The target was a plasmid stabilization system protein: MTNLILSSSFKRSFKALIKRKPDFKQKIESKLRLLADDPYNPILRTHKLKGKLSGAWACTVEYDCRIVFCFEQNQETLEEEINLIDIGTHDEVY

The starting antibody Fv, numbered sequentially along each chain, was: VH: QITLKESGPTLVKPTQTLTLTCSFSGFSLSTPNVGVGWIRQPPGKALEWLALITSDDHKDHTTSLKTRLTISKDTSKNQVVLTMTNMDPVDTATYYCARSYLPPGARDEAFDIWGQGTTVTVSS VL: ELVLTQPPSVSAAPGQKVTISCSGSSSDMEILDVSWYQQLPGTAPKLLIYDDDKRASGIPDRFSGSKSGTSATLGITGLQTGDEADYYCGTEDFIKFIWVFGGGTELTVL

Folding the sequences together gives this model.
Amino acid sequence: MTNLILSSSFKRSFKALIKRKPDFKQKIESKLRLLADDPYNPILRTHKLKGKLSGAWACTVEYDCRIVFCFEQNQETLEEEINLIDIGTHDEVY
Amino acid sequence: QITLKESGPTLVKPTQTLTLTCSFSGFSLSTPNVGVGWIRQPPGKALEWLALITSDDHKDHTTSLKTRLTISKDTSKNQVVLTMTNMDPVDTATYYCARSYLPPGARDEAFDIWGQGTTVTVSS
Amino acid sequence: ELVLTQPPSVSAAPGQKVTISCSGSSSDMEILDVSWYQQLPGTAPKLLIYDDDKRASGIPDRFSGSKSGTSATLGITGLQTGDEADYYCGTEDFIKFIWVFGGGTELTVL
């Protein structure tokens, strides 16, 4: 299982999203569990981002909702981790 | 009416495996947004969450005991089973099962209905 | 891992108001939802509050909850001798996939 690390930007975006769409919390939790288990699970539709977000990845939570993240290495354990960067609609994150 | 009841041995010896069953009625684990969790409480001490199993078969375990805990469900029997290996006297506690439920419009689950608890003593 | 810290005990006279705090050890607490549980002597816990501030079914409105930053608060007004119990805060850390309870607070009604 890959550790998920929250960035400040992810925390802010998640809080705003849940405030306006509270029923999305369980859907997001389900996708976060899949992401931690296998970021390449086909259900996630994980893909690399281009342009200003080059070096980041995205996966799908819902029709228009995406989680944006990066792979990083834990300096102490040397294990790969997932840094959660942002969450929101296509227009909000791209 | 929703009820949960814990059953299993009340006395086990050190190193033995504890198996507890939660039998419940008034809800089903075939229903979305529900789960059953296990929480223990050593005498005079705080609640400690152990494990949770959801209707969609996600299983979570407290980090410190993950290698000792197994949780499973039998949806047709309305039962959840907790197994804890290598029991030690420090595991002496009252063990509760509780329903985890996400009400319509809620942001997060809570343990809304609890069993009465079963006291397990681990002693030579 | 997130730790929820509560005062070990609080007390107040019948009819008064008391508050019980629940402080989270990390900023993750800011986005997590808190639930509160009452445990009367010799009984199982009972849900009082979920989603920080929503009362469970059958809970009188003299019980209230709030959260600000990394701290949650349970408020009880019009204290009764029957409120004498242990109170626990709890939260599901959906990022680490664990449940956490606070250490509990013993309320004495004098």

All structures and binding effects here were predicted by computation rather than measured.

Upon the first swap, VL D33Q, the complex was predicted to form less readily. The aspartate, in CDR-L1, had only grazed the target's K25, and with glutamine the antibody could not be placed with confidence. Even a loose approach may have let the negative charge attract that lysine. The starting design remained the current lead.

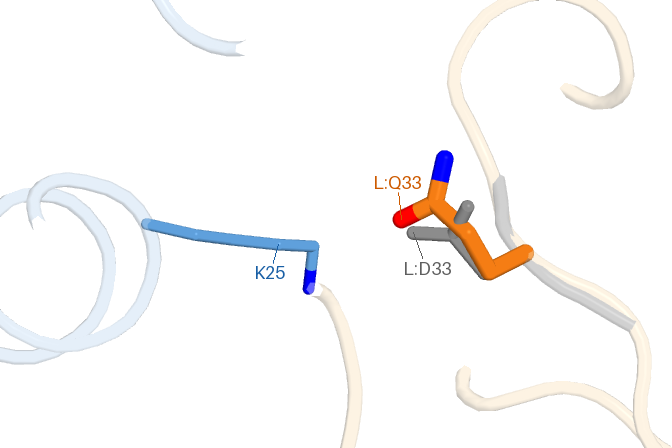
VL D33Q is laid onto the earlier pose near target K25, with the old side chain gray, the new one orange and the target blue. Each close-up shows one of several predicted models, with close polar atoms joined by dashes; the text follows the consensus of the predictions, so the two can differ.

The model said VL I31V strengthened the interface. Isoleucine at this CDR-L1 position had rested against the target's K11 and F14. Valine, one carbon smaller, kept both and added K15. Elsewhere, VL D28 gained packing against target L6, while VH D108 lost its packing against target K25. The smaller side chain may have let the loop settle more snugly against the helix. This candidate became the current lead.

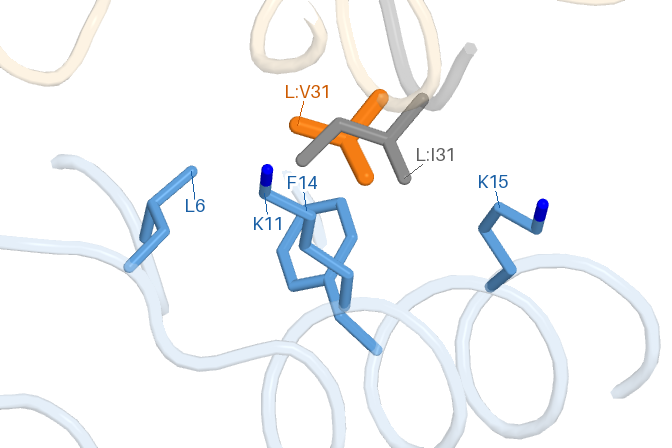
VL I31V is shown with target L6, K11, F14 and K15.

With VL S27R, predicted binding suffered badly. The CDR-L1 serine had made a hydrogen bond to the target's K11, whereas the arginine candidate had no reliable pose. A long, positive side chain was probably a poor neighbor for that lysine.

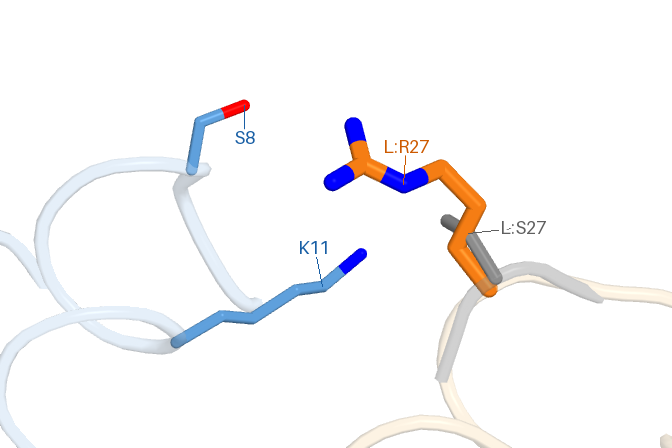
VL S27R is laid onto the earlier pose beside target S8 and K11.

The bottom line on VL V31I plus VL L32M was much poorer predicted binding. The first swap undid the valine that lay against target K11, F14 and K15, and the second replaced a leucine that just brushed target K25. No dependable pose emerged. Since the starting design had accommodated the isoleucine, suspicion fell mainly on the flexible methionine, though the leucine's slight contact did not explain so large a drop.

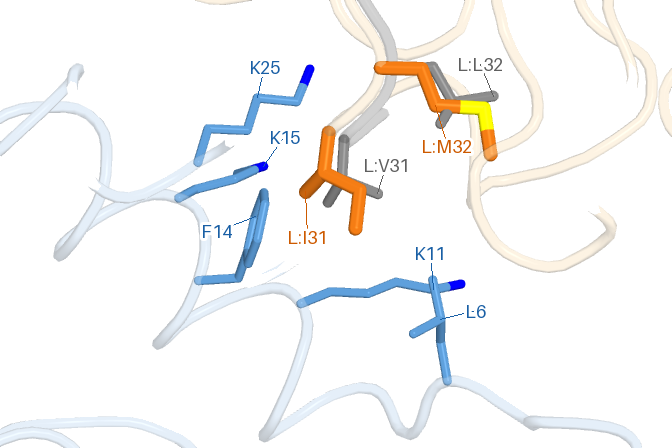
VL V31I and L32M are laid onto the earlier pose with target L6, K11, F14, K15 and K25.

Upon VL F94Q, the modelled complex formed far less readily. This CDR-L3 phenylalanine had nestled among the target's F14, K25, E29 and L32, where two hydrophobic residues and the carbon stems of two charged ones offered a greasy surface. Polar glutamine presumably covered that surface poorly, and the antibody's placement became uncertain.

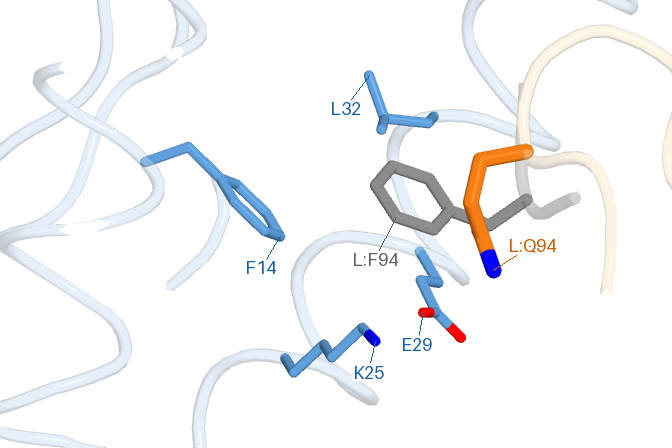
VL F94Q is laid onto the earlier pose among target F14, K25, E29 and L32.

According to the model, pairing VL F94N with VL I95W greatly weakened the interface. Asparagine took away the same ring, while bulky tryptophan replaced an isoleucine that had fitted against the target's strand residues L4 and L6. Lost packing, crowding or both could have been responsible, but there was no trustworthy pose to tell them apart.

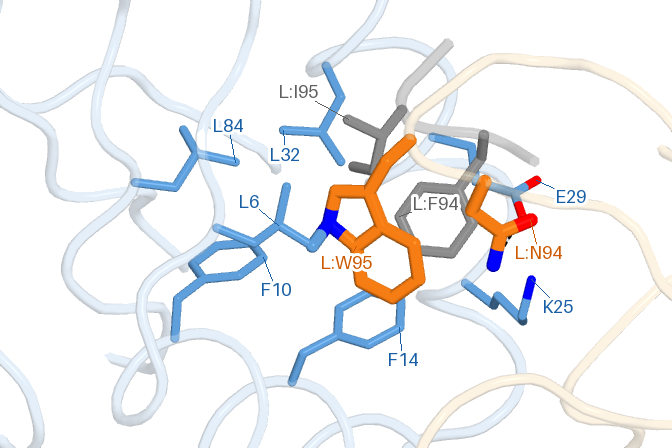
VL F94N and I95W appear with target L6, F10, F14, K25, E29, L32 and L84.

As for VL F97Y, predicted binding fell sharply. The CDR-L3 phenylalanine had touched the target's M1, L32, R33 and A36, and adding a single hydroxyl left the candidate without a convincing pose. That largely nonpolar patch may have offered the hydroxyl neither room nor a hydrogen-bond partner.

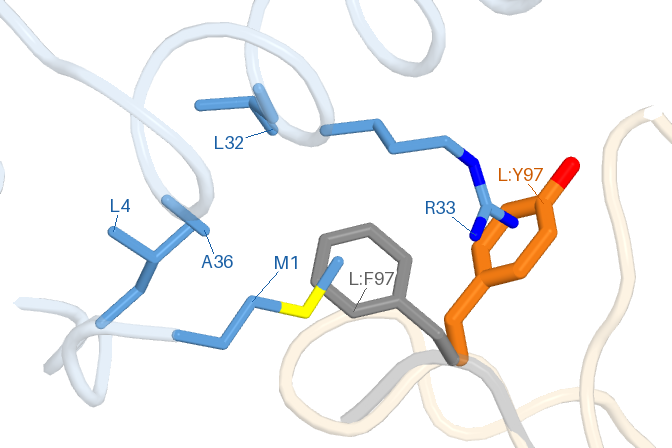
VL F97Y is laid onto the earlier pose with target M1, L4, L32, R33 and A36.

The verdict on VL F94L was much poorer computed binding. Leucine kept the position hydrophobic, yet the model could no longer seat the antibody reliably. Greasiness alone seemed insufficient, perhaps because reaching target F14, K25, E29 and L32 together took a broad, flat ring.

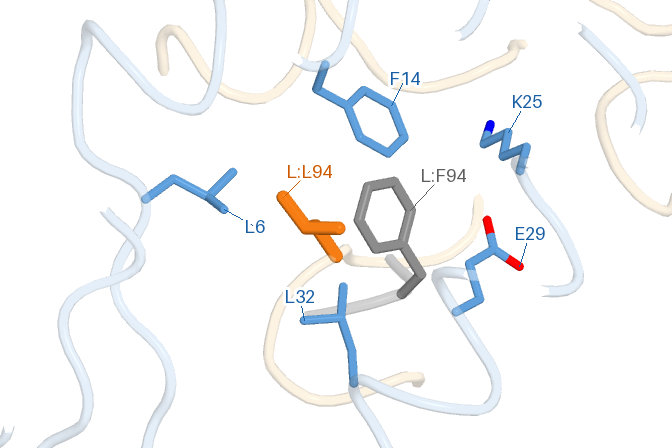
VL F94L is laid onto the earlier pose with target L6, F14, K25, E29 and L32.

Upon VL F94Y, the complex was expected to form far less readily. Tyrosine preserved the ring but gave it a polar tip, and the pose was again unresolved. Taken together, the swaps here suggested that the patch around target F14 and L32 favored both the shape of phenylalanine and its wholly nonpolar edge. The current lead still carried only VL I31V.

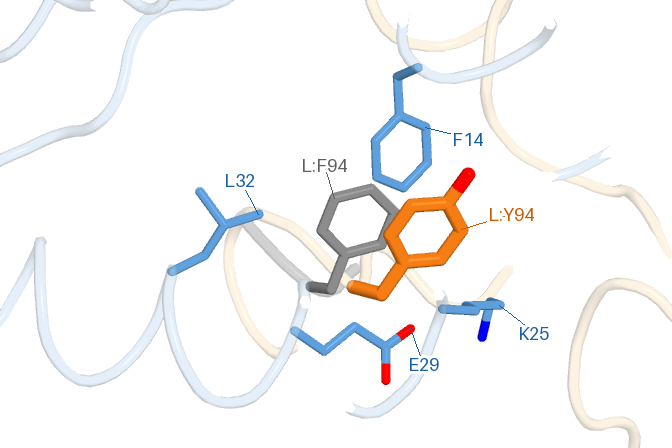
VL F94Y is shown among target F14, K25, E29 and L32.

The model said VH N33T together with VH E109Y strengthened the interface. In CDR-H1, threonine gave up the asparagine's hydrogen bond to target Q26 and made no lasting contact of its own. In CDR-H3, tyrosine replaced a glutamate that had sat close to the target's negative E29, and it leaned against target Q26. Trading repulsion for packing was a plausible source of the gain, although neither swap was tested alone. Both were carried into the current lead.

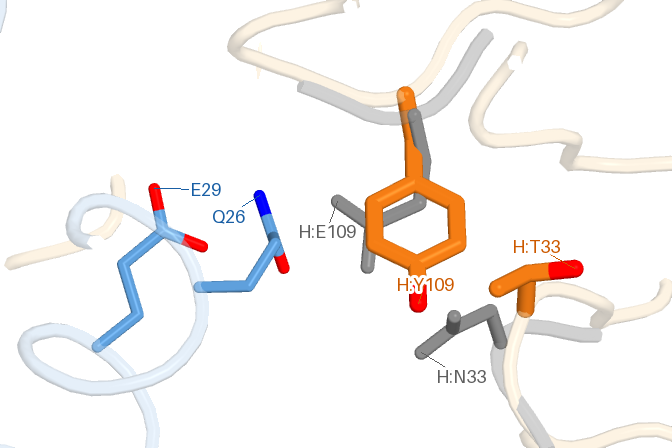
VH N33T and E109Y appear with target Q26 and E29.

In the case of VH L102F, modelled binding suffered heavily. The CDR-H3 leucine had pressed against the target's Q26, and phenylalanine yielded no clear binding arrangement. The larger, stiffer side chain may not have fitted a spot where VH Y109 also met that glutamine.

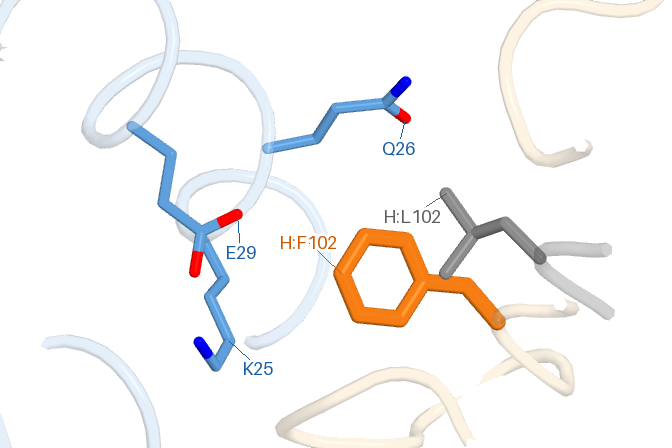
VH L102F is shown near target K25, Q26 and E29.

The bottom line on VH D60E was far poorer predicted binding. The CDR-H2 aspartate had formed a salt bridge with the target's R33. Glutamate offered the same charge on a longer arm, but the antibody's position became uncertain. The charge may have been awkwardly placed, though the contacts did not account for the size of the loss.

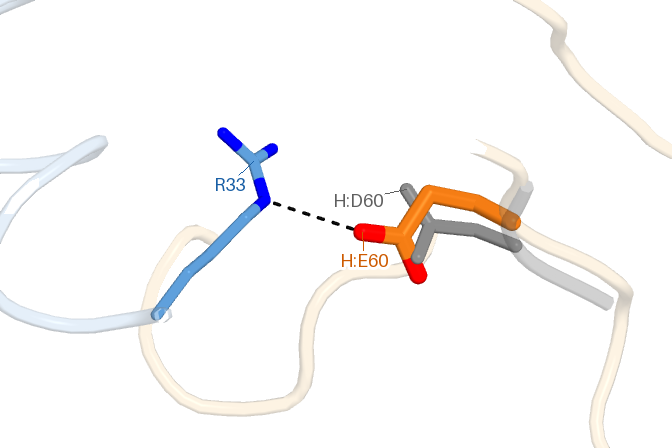
VH D60E is shown beside target R33.

Upon combining VL V31Q and VL D33Q, the modelled complex formed much less readily. In the current lead, the valine lay against target K11, F14 and K15, and the aspartate by now made a salt bridge with target K25. The candidate bound in a different pose. VL Q31 met target L4 and L6, with a backbone-to-backbone hydrogen bond to L6, while VL Q33 skimmed target I5 and L6. These contacts along the strand apparently did not make up for those lost on the helices.

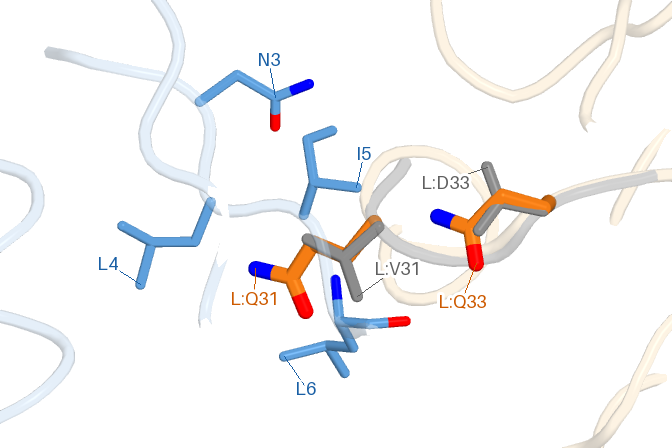
VL V31Q and D33Q appear with target N3, L4, I5 and L6, with the old binder laid onto the new pose.

By the model's account, VL E92K greatly strengthened the interface. The CDR-L3 glutamate had sat near the target's E29, negative against negative, and lysine turned that pairing into a salt bridge. There were costs, since the lysine lay near the positive target R33 and VL F97 lost touch with target A36. Removing a repulsion and adding an attraction in one move seemed to outweigh both. This candidate became the current lead.

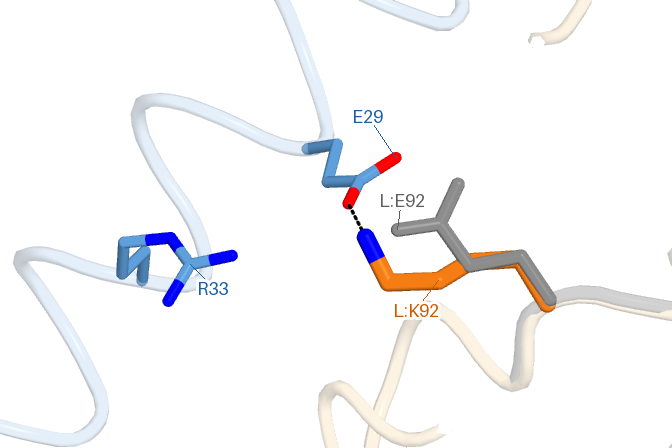
VL E92K is shown with target E29 and R33.

On the matter of VL E30R, predicted binding was essentially unaffected. The CDR-L1 glutamate's salt bridge to target K15 gave way to a glancing contact from arginine. That bridge may have been worth little, as is common when water competes for the charges. The swap was not kept.

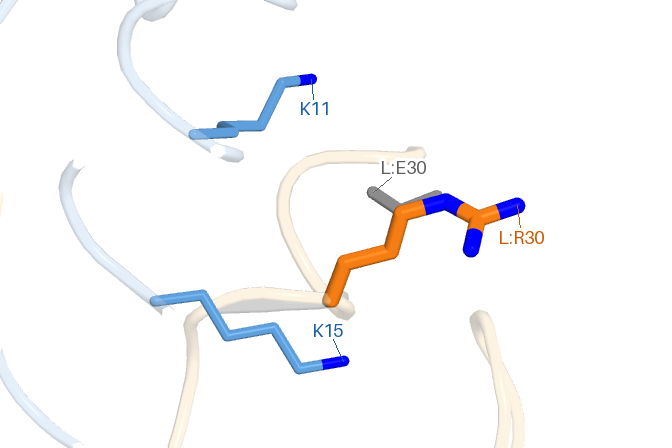
VL E30R is shown near target K11 and K15.

The upshot of VH R107S was poorer computed binding. The CDR-H3 arginine had stretched across the target's I18 and P22. Serine kept the P22 contact and the backbone hydrogen bond to target Q26, and picked up target K25, but it no longer reached I18. The arginine's long stem had probably been useful for covering that hydrophobic residue.

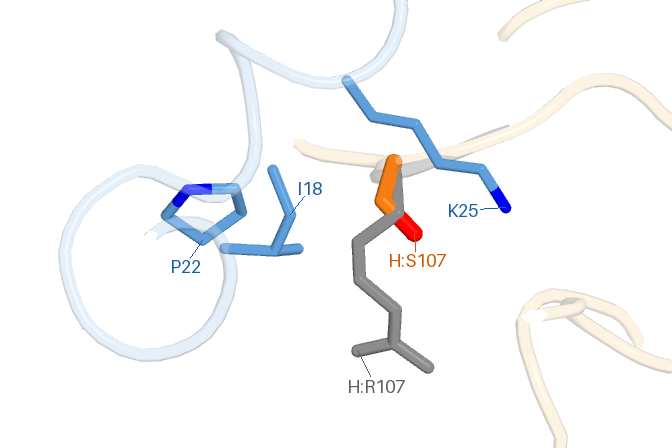
VH R107S appears with target I18, P22 and K25.

With both VH H58Q and VH D60M, the complex was predicted to form about as readily as before. The histidine's packing and the aspartate's salt bridge, both from CDR-H2 to target R33, dwindled to faint contacts, while VL K92 gained a hydrogen bond to target Q26. The new bond may have compensated, or the bridge may have been dispensable in this setting. The current lead stayed as it was.

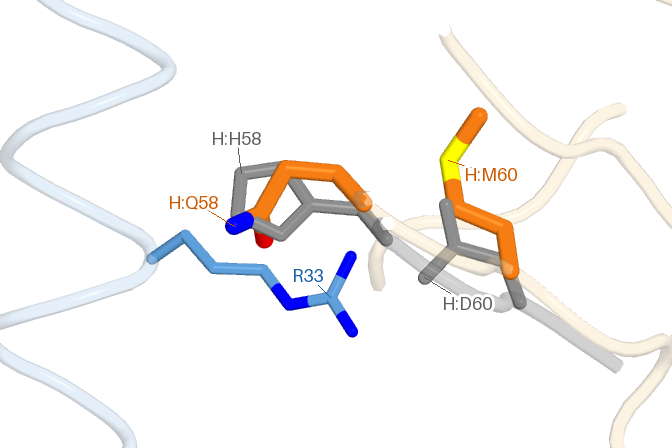
VH H58Q and D60M are shown beside target R33.

The best design overall carried VH N33T, VH E109Y, VL I31V and VL E92K. It had a confidently modelled interface and was predicted to bind far better than the start.

Its sequence was: VH: QITLKESGPTLVKPTQTLTLTCSFSGFSLSTPTVGVGWIRQPPGKALEWLALITSDDHKDHTTSLKTRLTISKDTSKNQVVLTMTNMDPVDTATYYCARSYLPPGARDYAFDIWGQGTTVTVSS VL: ELVLTQPPSVSAAPGQKVTISCSGSSSDMEVLDVSWYQQLPGTAPKLLIYDDDKRASGIPDRFSGSKSGTSATLGITGLQTGDEADYYCGTKDFIKFIWVFGGGTELTVL

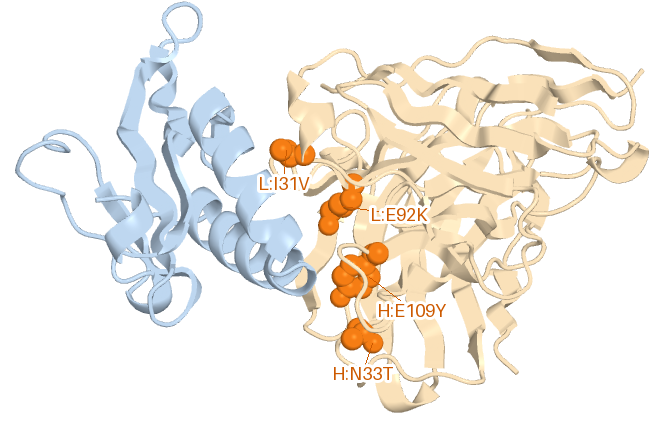
The whole final complex shows the target in pale blue, the binder in pale orange and the side chains that differ from the start as orange spheres.

Against this target, the predictions favored a nonpolar center built from CDR-L3, with VL F94 against target F14 and L32, VL I95 against L4 and L6, and VL F97 against M1, L32 and R33. Neither phenylalanine tolerated even tyrosine. In CDR-L1, they favored a compact valine at VL 31, serine over arginine at VL 27 beside target K11, and aspartate at VL 33 facing target K25.

Around the target's E29, the preference was for fewer acids, with lysine at VL 92 and, alongside VH T33, tyrosine at VH 109 against target Q26. Leucine suited VH 102, and a long arginine at VH 107 reached target I18. The salt bridges from VL E30 and VH D60 looked more negotiable, although glutamate at VH 60 fared badly. The changes to avoid, by these predictions, were polar groups on the nonpolar patch, extra bulk at VL 31 or VH 102, and a negative charge facing the target's E29 from VL 92.